Mutating an antibody against a mycobacterial long-chain-fatty-acid--CoA ligase

The starting design is an antibody Fv that sits across strands and loops of a long-chain-fatty-acid--CoA ligase from Mycobacteriaceae, possibly just one domain of that enzyme. Every structure and binding effect described here is predicted by computation, not measured.

Target: MARHYLYTDRRLVSVRPEVAWTVLTDHDRMAEWMPARKVVLEVPGGPDRHGVGAIRAIHSFGTIIRERITTFDAPTTLRYELVSGLPFRDYAGQITVEPQAGGSRISTEISFRTIVPGTQLLVAIAIRVTSARAARAANRRAC

Starting design: VH: EVQLQQSGAELVRPGALVKLSCKASGFTFTGYDMHWVKQRPEQGLEWIGWINPKEGGKIYDPRFRGKASITADTSSNTAYLQLSSLTSEDAAVYYCATGKSPGSTVLAYWGQGTTLTVSA VL: DIQMTQSPSSLFASLGGKVTITCKASQDISDRLAWFQHKPGKGPRLLIHYADDLEPGIPSRFSGSGSGRDYSFSISNLEPEDIATYYCLQTYGRYTFGGGTKLEIK

Predicted structure:
């Protein structure tokens, strides 16, 4: 039987929401901070090429993770869903960017059902690693 | 209690423009994507496109670009399908559909359909 | 663009019998396949998603299977209310329906 999981992560960054948003949503440049060999925008969204309907392929080590963008509410909310590459169902992610004194807060939530028990640990680790790397990338854009 | 109530049948002339509506109730409209689907006899179901009502992002099947325009009005919880330059090929039943949860990829809830007739 | 080839286009079956409908995708769609029932005068009804995941409230006599490019849908213990047209839908890329299968029961 599938189990349902919800993981969250929150990071503070020293840049304004619009800057953090750009780092999080420029799918063509995600490989600059994601632990991936490359990231390809296989299907452009509309009307923004990074927005609703876009499919990004994250060429990770051992798999290609494909995600579809379902919400692109600049500069505050990005939602995406898993298309392929991981053994999960109902996999959906949400990233929100909120202004905060001294910069912004980036909040990530990922919900999913497992097919194979124990694989939820992949997500538990990945959310922290990717959130930390995104935050560092955002902070490097402070110029 | 989820309901998608579509507008009534339309009879239009070739070359005209029509705007079909789909009013949602029983769920938070801005949390669900809205899809449009065309059904001709002999041709089966054809997916037209999808809109996110919260921010207006949308995507179309390439075969419907320039033919279809999908919009949403959050104040009336209504999605719209506009079809331009109508021909006999556009005569069909049109459905709206939405997912079973926010961000869902499946089409769990459907409207009753709107019949569009194009008369010479 | 992902094409879906659904077979057969129509079939006849007996009450209490079993039927199987297939859909073949033009590429691997990673189980992103749903099955729908469509009756005249109503909107389609979602039966199965993720190829084999039965929707709540759908009788267990409906089932789905398959992977990669090749998917199957079966109805056992056919009842009169199963007279309908059935469609597959891929949701891996931009959505594409199969051509449909009209089921008649004698």
């Amino acid at each position: 039987m599938a189990r349902h999981y919800l993981y969250t992560d929150r990071r503070l960054v020293s840049v304004r929401p619009e800057v953090a948003w750009t780092v999080l949503t420029d799918h063509d440049r995600m490989a600059e901070w994601m632990p991936a060999r490359k990231v390809v925008l296989e299907v452009p969204g509309g009307p923004d090429r990074h927005g609703v309907g876009a499919i990004r392929a994250i060429h990770s080590f051992g798999t290609i993770i494909r995600e579809r963008i379902t919400t692109f509410d600049a500069p505050t909310t990005l939602r995406y869903e898993l298309v392929s590459g991981l053994p999960f169902r109902d996999y959906a992610g949400q990233i929100t960017v909120e202004p905060q004194a001294g910069g912004s807060r980036i909040s990530t939530e990922i919900s999913f059902r497992t097919i194979v028990p124990g694989t939820q640990l992949l997500v538990a680790i990945a959310i922290r690693v990717t959130s930390a790397r995104a935050a560092r990338a955002a902070n490097r854009r402070a110029c | 209690e989820v309901q998608l109530q579509q507008s009534g049948a339309e009879l239009v002339r070739p070359g005209a423009l029509v705007k079909l509506s789909c009013k949602a109730s029983g769920f938070t409209f801005t949390g669900y994507d809205m899809h449009w689907v065309k059904q001709r006899p002999e041709q089966g179901l054809e997916w037209i496109g999808w809109i996110n009502p919260k921010e207006g992002g949308k995507i179309y099947d390439p075969r419907f670009r320039g033919k279809a325009s999908i919009t949403a009005d959050t104040s009336s919880n209504t999605a719209y399908l506009q079809l331009s330059s109508l021909t006999s090929e556009d005569a069909a039943v049109y459905y709206c559909a939405t997912g079973k949860s926010p961000g869902s990829t499946v089409l769990a809830y459907w409207g009753q359909g709107t019949t569009l007739t194009v008369s010479a | 663009d992902i094409q879906m080839t659904q077979s057969p286009s129509s079939l006849f079956a007996s009450l209490g019998g079993k039927v199987t409908i297939t859909c073949k995708a033009s590429q691997d769609i990673s189980d992103r396949l749903a099955w729908f029932q469509h009756k005249p005068g109503k909107g389609p009804r979602l039966l199965i998603h993720y190829a084999d995941d039965l929707e709540p409230g759908i009788p267990s006599r409906f089932s789905g299977s398959g992977s990669g490019r090749d998917y199957s849908f079966s109805i056992s213990n056919l009842e009169p209310e199963d007279i309908a047209t059935y469609y597959c839908l891929q949701t891996y890329g931009r959505y594409t329906f199969g051509g449909g299968t009209k089921l008649e029961i004698k």

HC and LC mark the antibody's heavy and light chains, numbered sequentially along each chain; unmarked residues belong to the target. HC CDR-H2 covers Val52 and the stretch from Thr70 to Asp73. LC CDR-L3 offers its backbone to Arg68, while LC CDR-L2 faces Arg89 and Arg113. Each design is compared with its parent, the best design up to that point.

What happens with HC Trp50→Tyr, HC Gly57→Ser and LC Gly93→Ala? Predicted affinity falls sharply, and no reliable pose emerges. In the parent, HC Trp50 rests against Val52 and Arg68, HC Gly57 skims Gly46, Pro47 and Val52, and the LC Gly93 backbone hydrogen-bonds to Arg68. A smaller ring may cover less surface, and replacing glycines may crowd or strain the loops, but these effects cannot be separated.

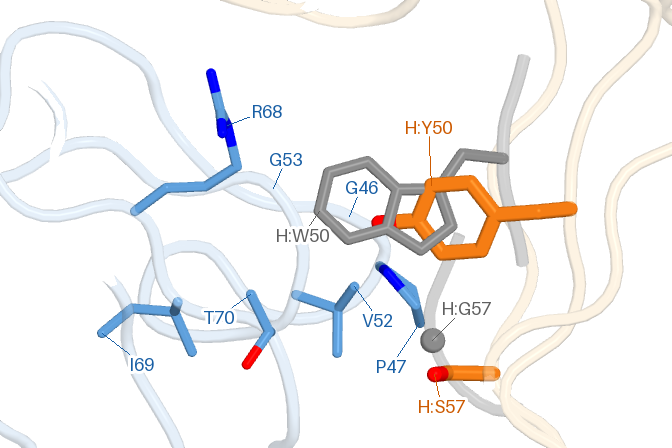
HC Trp50→Tyr and HC Gly57→Ser near Gly46, Val52 and Arg68, with old side chains gray, new ones orange and target residues blue. In every panel, a dashed line is a polar contact in that particular model; some don't hold up in repeat predictions, and the text doesn't count them.

How do LC Asp53→Asn and LC Gly93→Ser fare? The design scores far below the parent, with its placement uncertain. LC Asp53 forms salt bridges with Arg89 and Arg113, which the similarly shaped but neutral asparagine cannot do. Serine also puts a side chain where the LC backbone meets Arg68, so either mutation could be responsible.

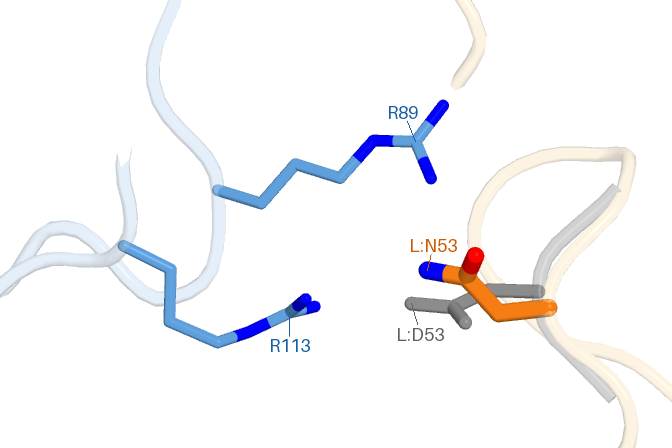
LC Asp53→Asn, overlaid on the parent's pose, beside Arg89 and Arg113.

What about LC Tyr50→Thr with LC Asp53→Tyr? A steep fall in predicted affinity follows, leaving no dependable pose. LC Tyr50 lies against Arg89 and hydrogen-bonds to the Asp90 backbone, a reach threonine probably lacks. Tyrosine at LC 53 supplies a ring next door but gives up the charge that pairs with the arginines.

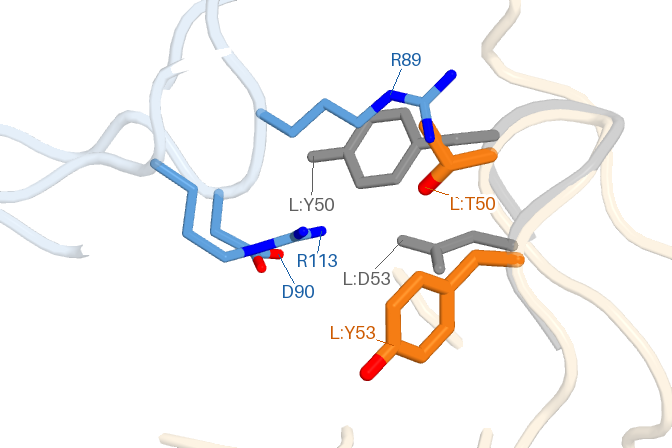
LC Tyr50→Thr and LC Asp53→Tyr, overlaid on the parent's pose, near Arg89, Asp90 and Arg113.

Where do HC Asn52→Asp, HC Glu55→Asp and LC Tyr92→Gly lead? Predicted affinity falls a long way, and the complex cannot be modelled with confidence. HC Asn52 hydrogen-bonds to Thr71 and the Thr70 backbone, and aspartate lacks its amide donor. Shortening HC Glu55 may break its bond to the Phe72 backbone. Glycine removes the LC Tyr92 side chain, which bonds to Arg66 and leans on Val83.

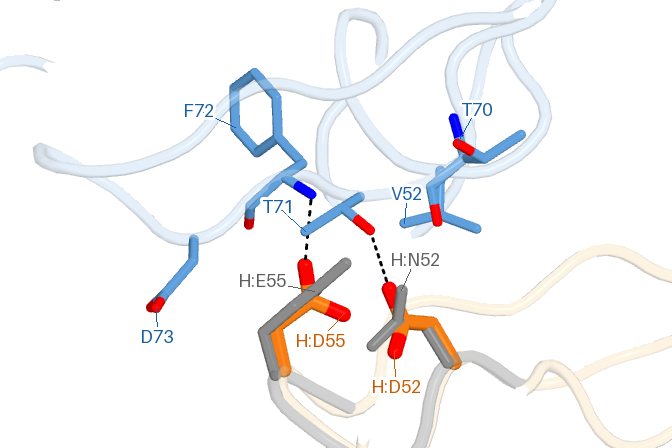
HC Asn52→Asp and HC Glu55→Asp beside Thr70, Thr71, Phe72 and Asp73.

What do HC Lys58→Thr and LC Tyr95→Ser do? They score far below the parent and yield no trustworthy pose. HC Lys58 bonds to Gly46 backbone to backbone, and LC Tyr95 only brushes Arg68, so the contacts do not explain the loss. These side chains may help hold the antibody's loops in shape.

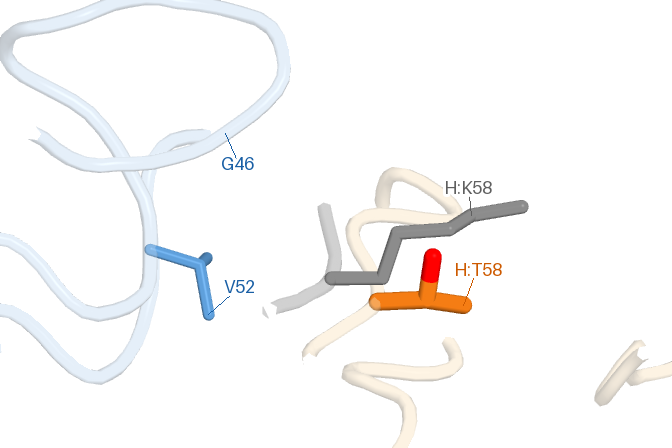
HC Lys58→Thr near Gly46 and Val52.

And HC Lys54→Arg together with LC Asp53→Glu? Predicted affinity rises, and this design becomes the parent. HC Arg54 retains the salt bridge to Asp73 and now also touches and hydrogen-bonds to Thr77, though it remains near the like-charged Arg79. LC Glu53 still pairs with Arg89 and Arg113. Arginine's broad guanidinium group plausibly helps, but neither mutation is tested alone.

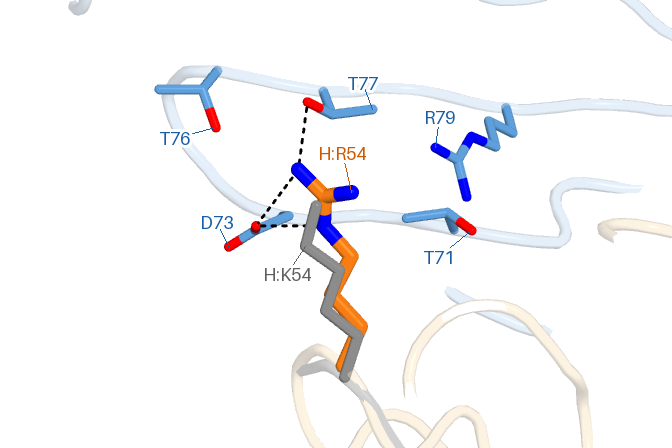
HC Lys54→Arg among Asp73, Thr77 and Arg79.

What comes of LC Arg32→Ser, LC Tyr50→His and LC Tyr92→Leu? The design scores far below its parent, without a credible pose. LC Arg32 reaches the backbone of Leu82 and Val83, probably too far for serine. Histidine is shorter than the tyrosine spanning Arg89 and Asp90, and leucine has no hydroxyl for Arg66. Together they may strip too many polar anchors from the light chain.

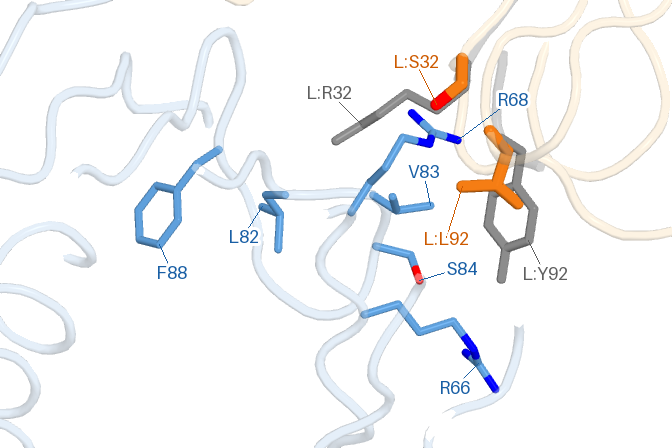
LC Tyr92→Leu and LC Arg32→Ser, overlaid on the parent's pose, near Arg66, Arg68, Leu82 and Val83.

How does the combination of HC Asp33→Leu, LC Thr91→Asn and LC Arg94→Tyr compare? It scores above the parent, and all three mutations carry forward. HC Leu33 settles against Thr70 and LC Tyr94 against Val43, where the charged originals made only glancing contact. LC Asn91 preserves the backbone bond to Arg68, while LC Arg32 loses its bond to the Val83 backbone. Greasier side chains beside these methyl-bearing residues likely suit the surface, although the credit is shared.

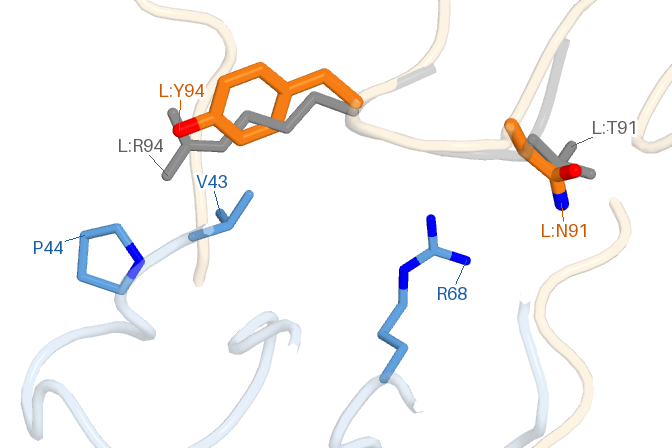
LC Thr91→Asn and LC Arg94→Tyr near Val43, Pro44 and Arg68.

What follows from HC Lys58→Ser and LC Glu53→Pro? Predicted affinity falls heavily, and the pose is unresolved. Proline cannot form the salt bridges to Arg89 and Arg113 and may distort its loop. Serine could in principle keep the backbone bond to Gly46, so its part is unclear.

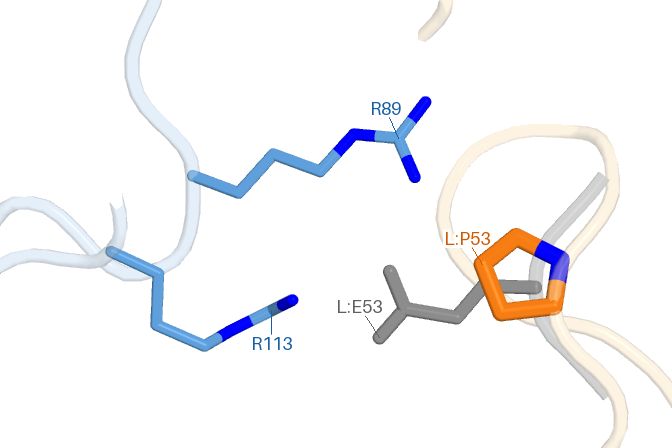
LC Glu53→Pro, overlaid on the parent's pose, beside Arg89 and Arg113.

What if HC Ile59→Leu accompanies LC Tyr92→Leu? Predicted affinity falls, clearly but not drastically. HC Leu59 trades contact with Gly45 for Gly53. LC Leu92 keeps the Val83 contact and the backbone bond to Arg68 but loses both packing and hydrogen bonding with Arg66. That suggests tyrosine's ring and hydroxyl matter, though the HC change may contribute.

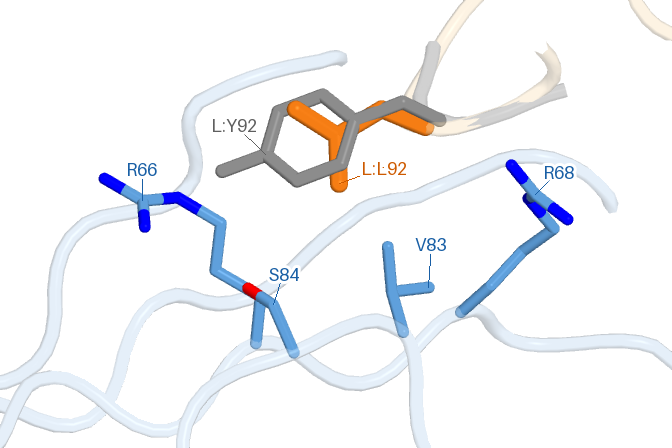
LC Tyr92→Leu among Arg66, Arg68 and Val83.

How about HC Asn52→Arg and LC Ser30→Ile? This pair scores far below the parent, with no convincing placement. HC Asn52 fits between Val52, Thr70 and Thr71, where a long, charged arginine may not. LC Ser30 only grazes Val83 and Ser84, and the effect of adding bulk there is unknown.

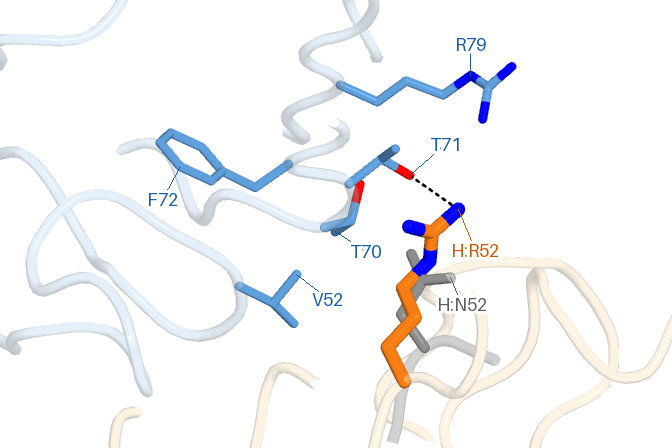
HC Asn52→Arg near Val52, Thr70, Thr71 and Arg79.

What results from HC Lys58→His, LC Asn91→Gln and LC Tyr94→Val? Predicted affinity is essentially unchanged, so the parent stays. The backbone bonds to Gly46 and Arg68 survive. HC His58 gains contact with Pro47, and LC Glu53 rests on Arg89 while easing away from the like-charged Asp90, but LC Val94 scarcely reaches Val43. Gains and losses may cancel.

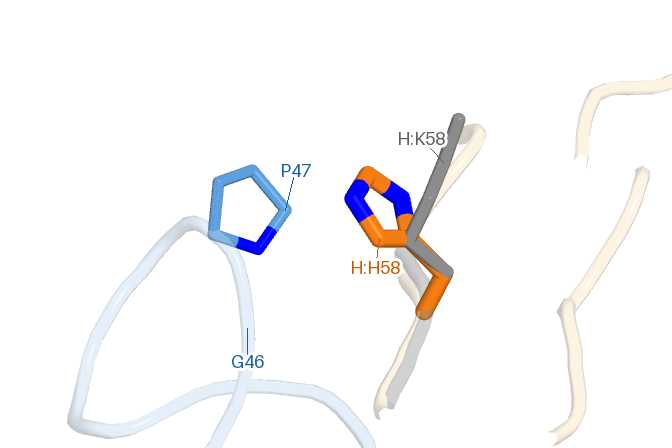
HC Lys58→His beside Gly46 and Pro47.

What is the effect of HC Gly103→Pro with LC Gly93→Pro? The design scores far below the parent. HC Pro103 meets Thr70 and Ala92, and LC Pro93 meets Ile55 while keeping the backbone bond to Arg68. LC Asp31 and LC Glu53 gain contact with Arg89. However, HC Leu33 leaves Thr70, and LC Arg32 shifts, exchanging a salt bridge to Glu81 for a bond to the Val83 backbone. The contacts alone do not explain so large a loss; rigid prolines may strain loops that need glycine.

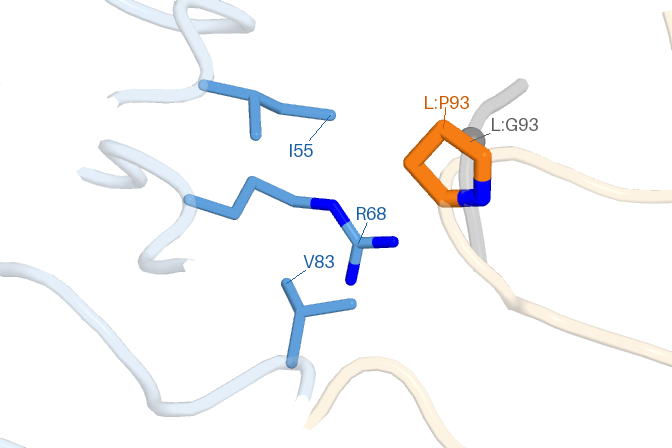
LC Gly93→Pro near Ile55, Arg68 and Val83.

Where do HC Asn52→Glu, HC Ile59→Trp and LC Arg32→Met leave things? Predicted affinity falls sharply. HC Glu52 loses the hydrogen bonds to Thr70 and Thr71. HC Trp59 moves from Gly45 to Val52 and Gly53, while HC Trp50 loses Gly53 and HC Arg54 loses Thr77, suggesting that the loop is displaced. LC Met32 still touches Val83 but forfeits the Glu81 salt bridge and the bond to the Leu82 backbone.

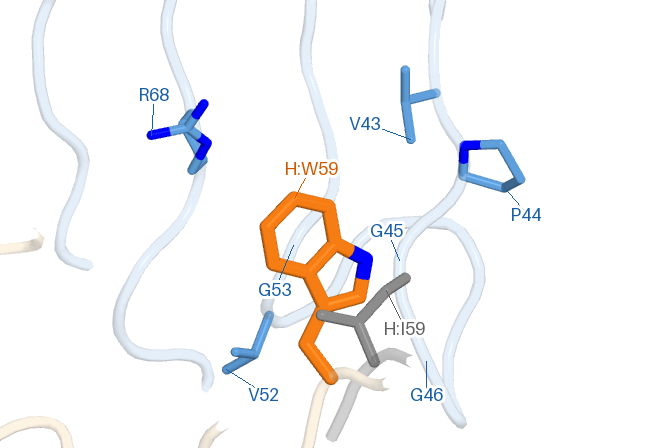
HC Ile59→Trp near Gly45, Val52 and Gly53.

The best design overall carries HC Asp33→Leu, HC Lys54→Arg, LC Asp53→Glu, LC Thr91→Asn and LC Arg94→Tyr. Its predicted affinity is far above the start's, and its interface is modelled with confidence.

Final design: VH: EVQLQQSGAELVRPGALVKLSCKASGFTFTGYLMHWVKQRPEQGLEWIGWINPREGGKIYDPRFRGKASITADTSSNTAYLQLSSLTSEDAAVYYCATGKSPGSTVLAYWGQGTTLTVSA VL: DIQMTQSPSSLFASLGGKVTITCKASQDISDRLAWFQHKPGKGPRLLIHYADELEPGIPSRFSGSGSGRDYSFSISNLEPEDIATYYCLQNYGYYTFGGGTKLEIK

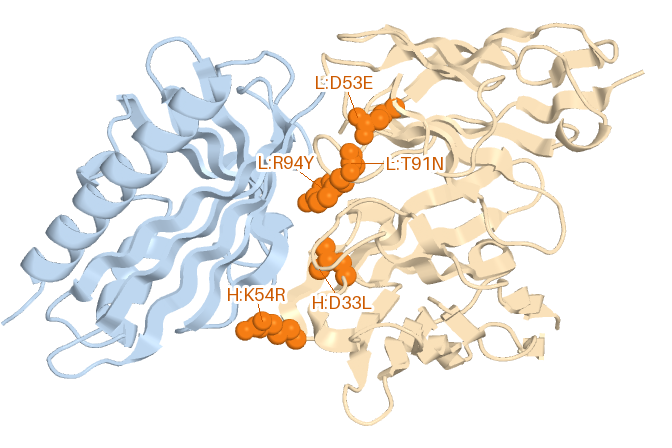
The final complex, with the target pale blue, the antibody pale orange and side chains that differ from the start as orange spheres.

So what does this target want? Since the mutations come in groups, each preference is an inference. The predictions favor an acid at LC 53, alongside LC Asp52, facing the Arg89 and Arg113 patch, and arginines at HC 54 and LC 32 for Asp73 and Glu81. They favor a compact amide at HC 52 for Thr70 and Thr71, with HC Glu55 reaching the Phe72 backbone. Aromatics suit HC 50 over Val52 and Arg68, LC 50 against Arg89, and LC 92, where tyrosine also bonds to Arg66. Leucine at HC 33, isoleucine at HC 59 and tyrosine at LC 94 supply further packing.

The predictions also favor preserving the backbone bonds from LC 91–93 to Arg68 and from HC 58 to Gly46. They argue against replacing LC Gly93, neutralizing LC 53, charging HC 52, putting serine or threonine at HC 58, and giving up the polar groups of LC Arg32 or LC Tyr92.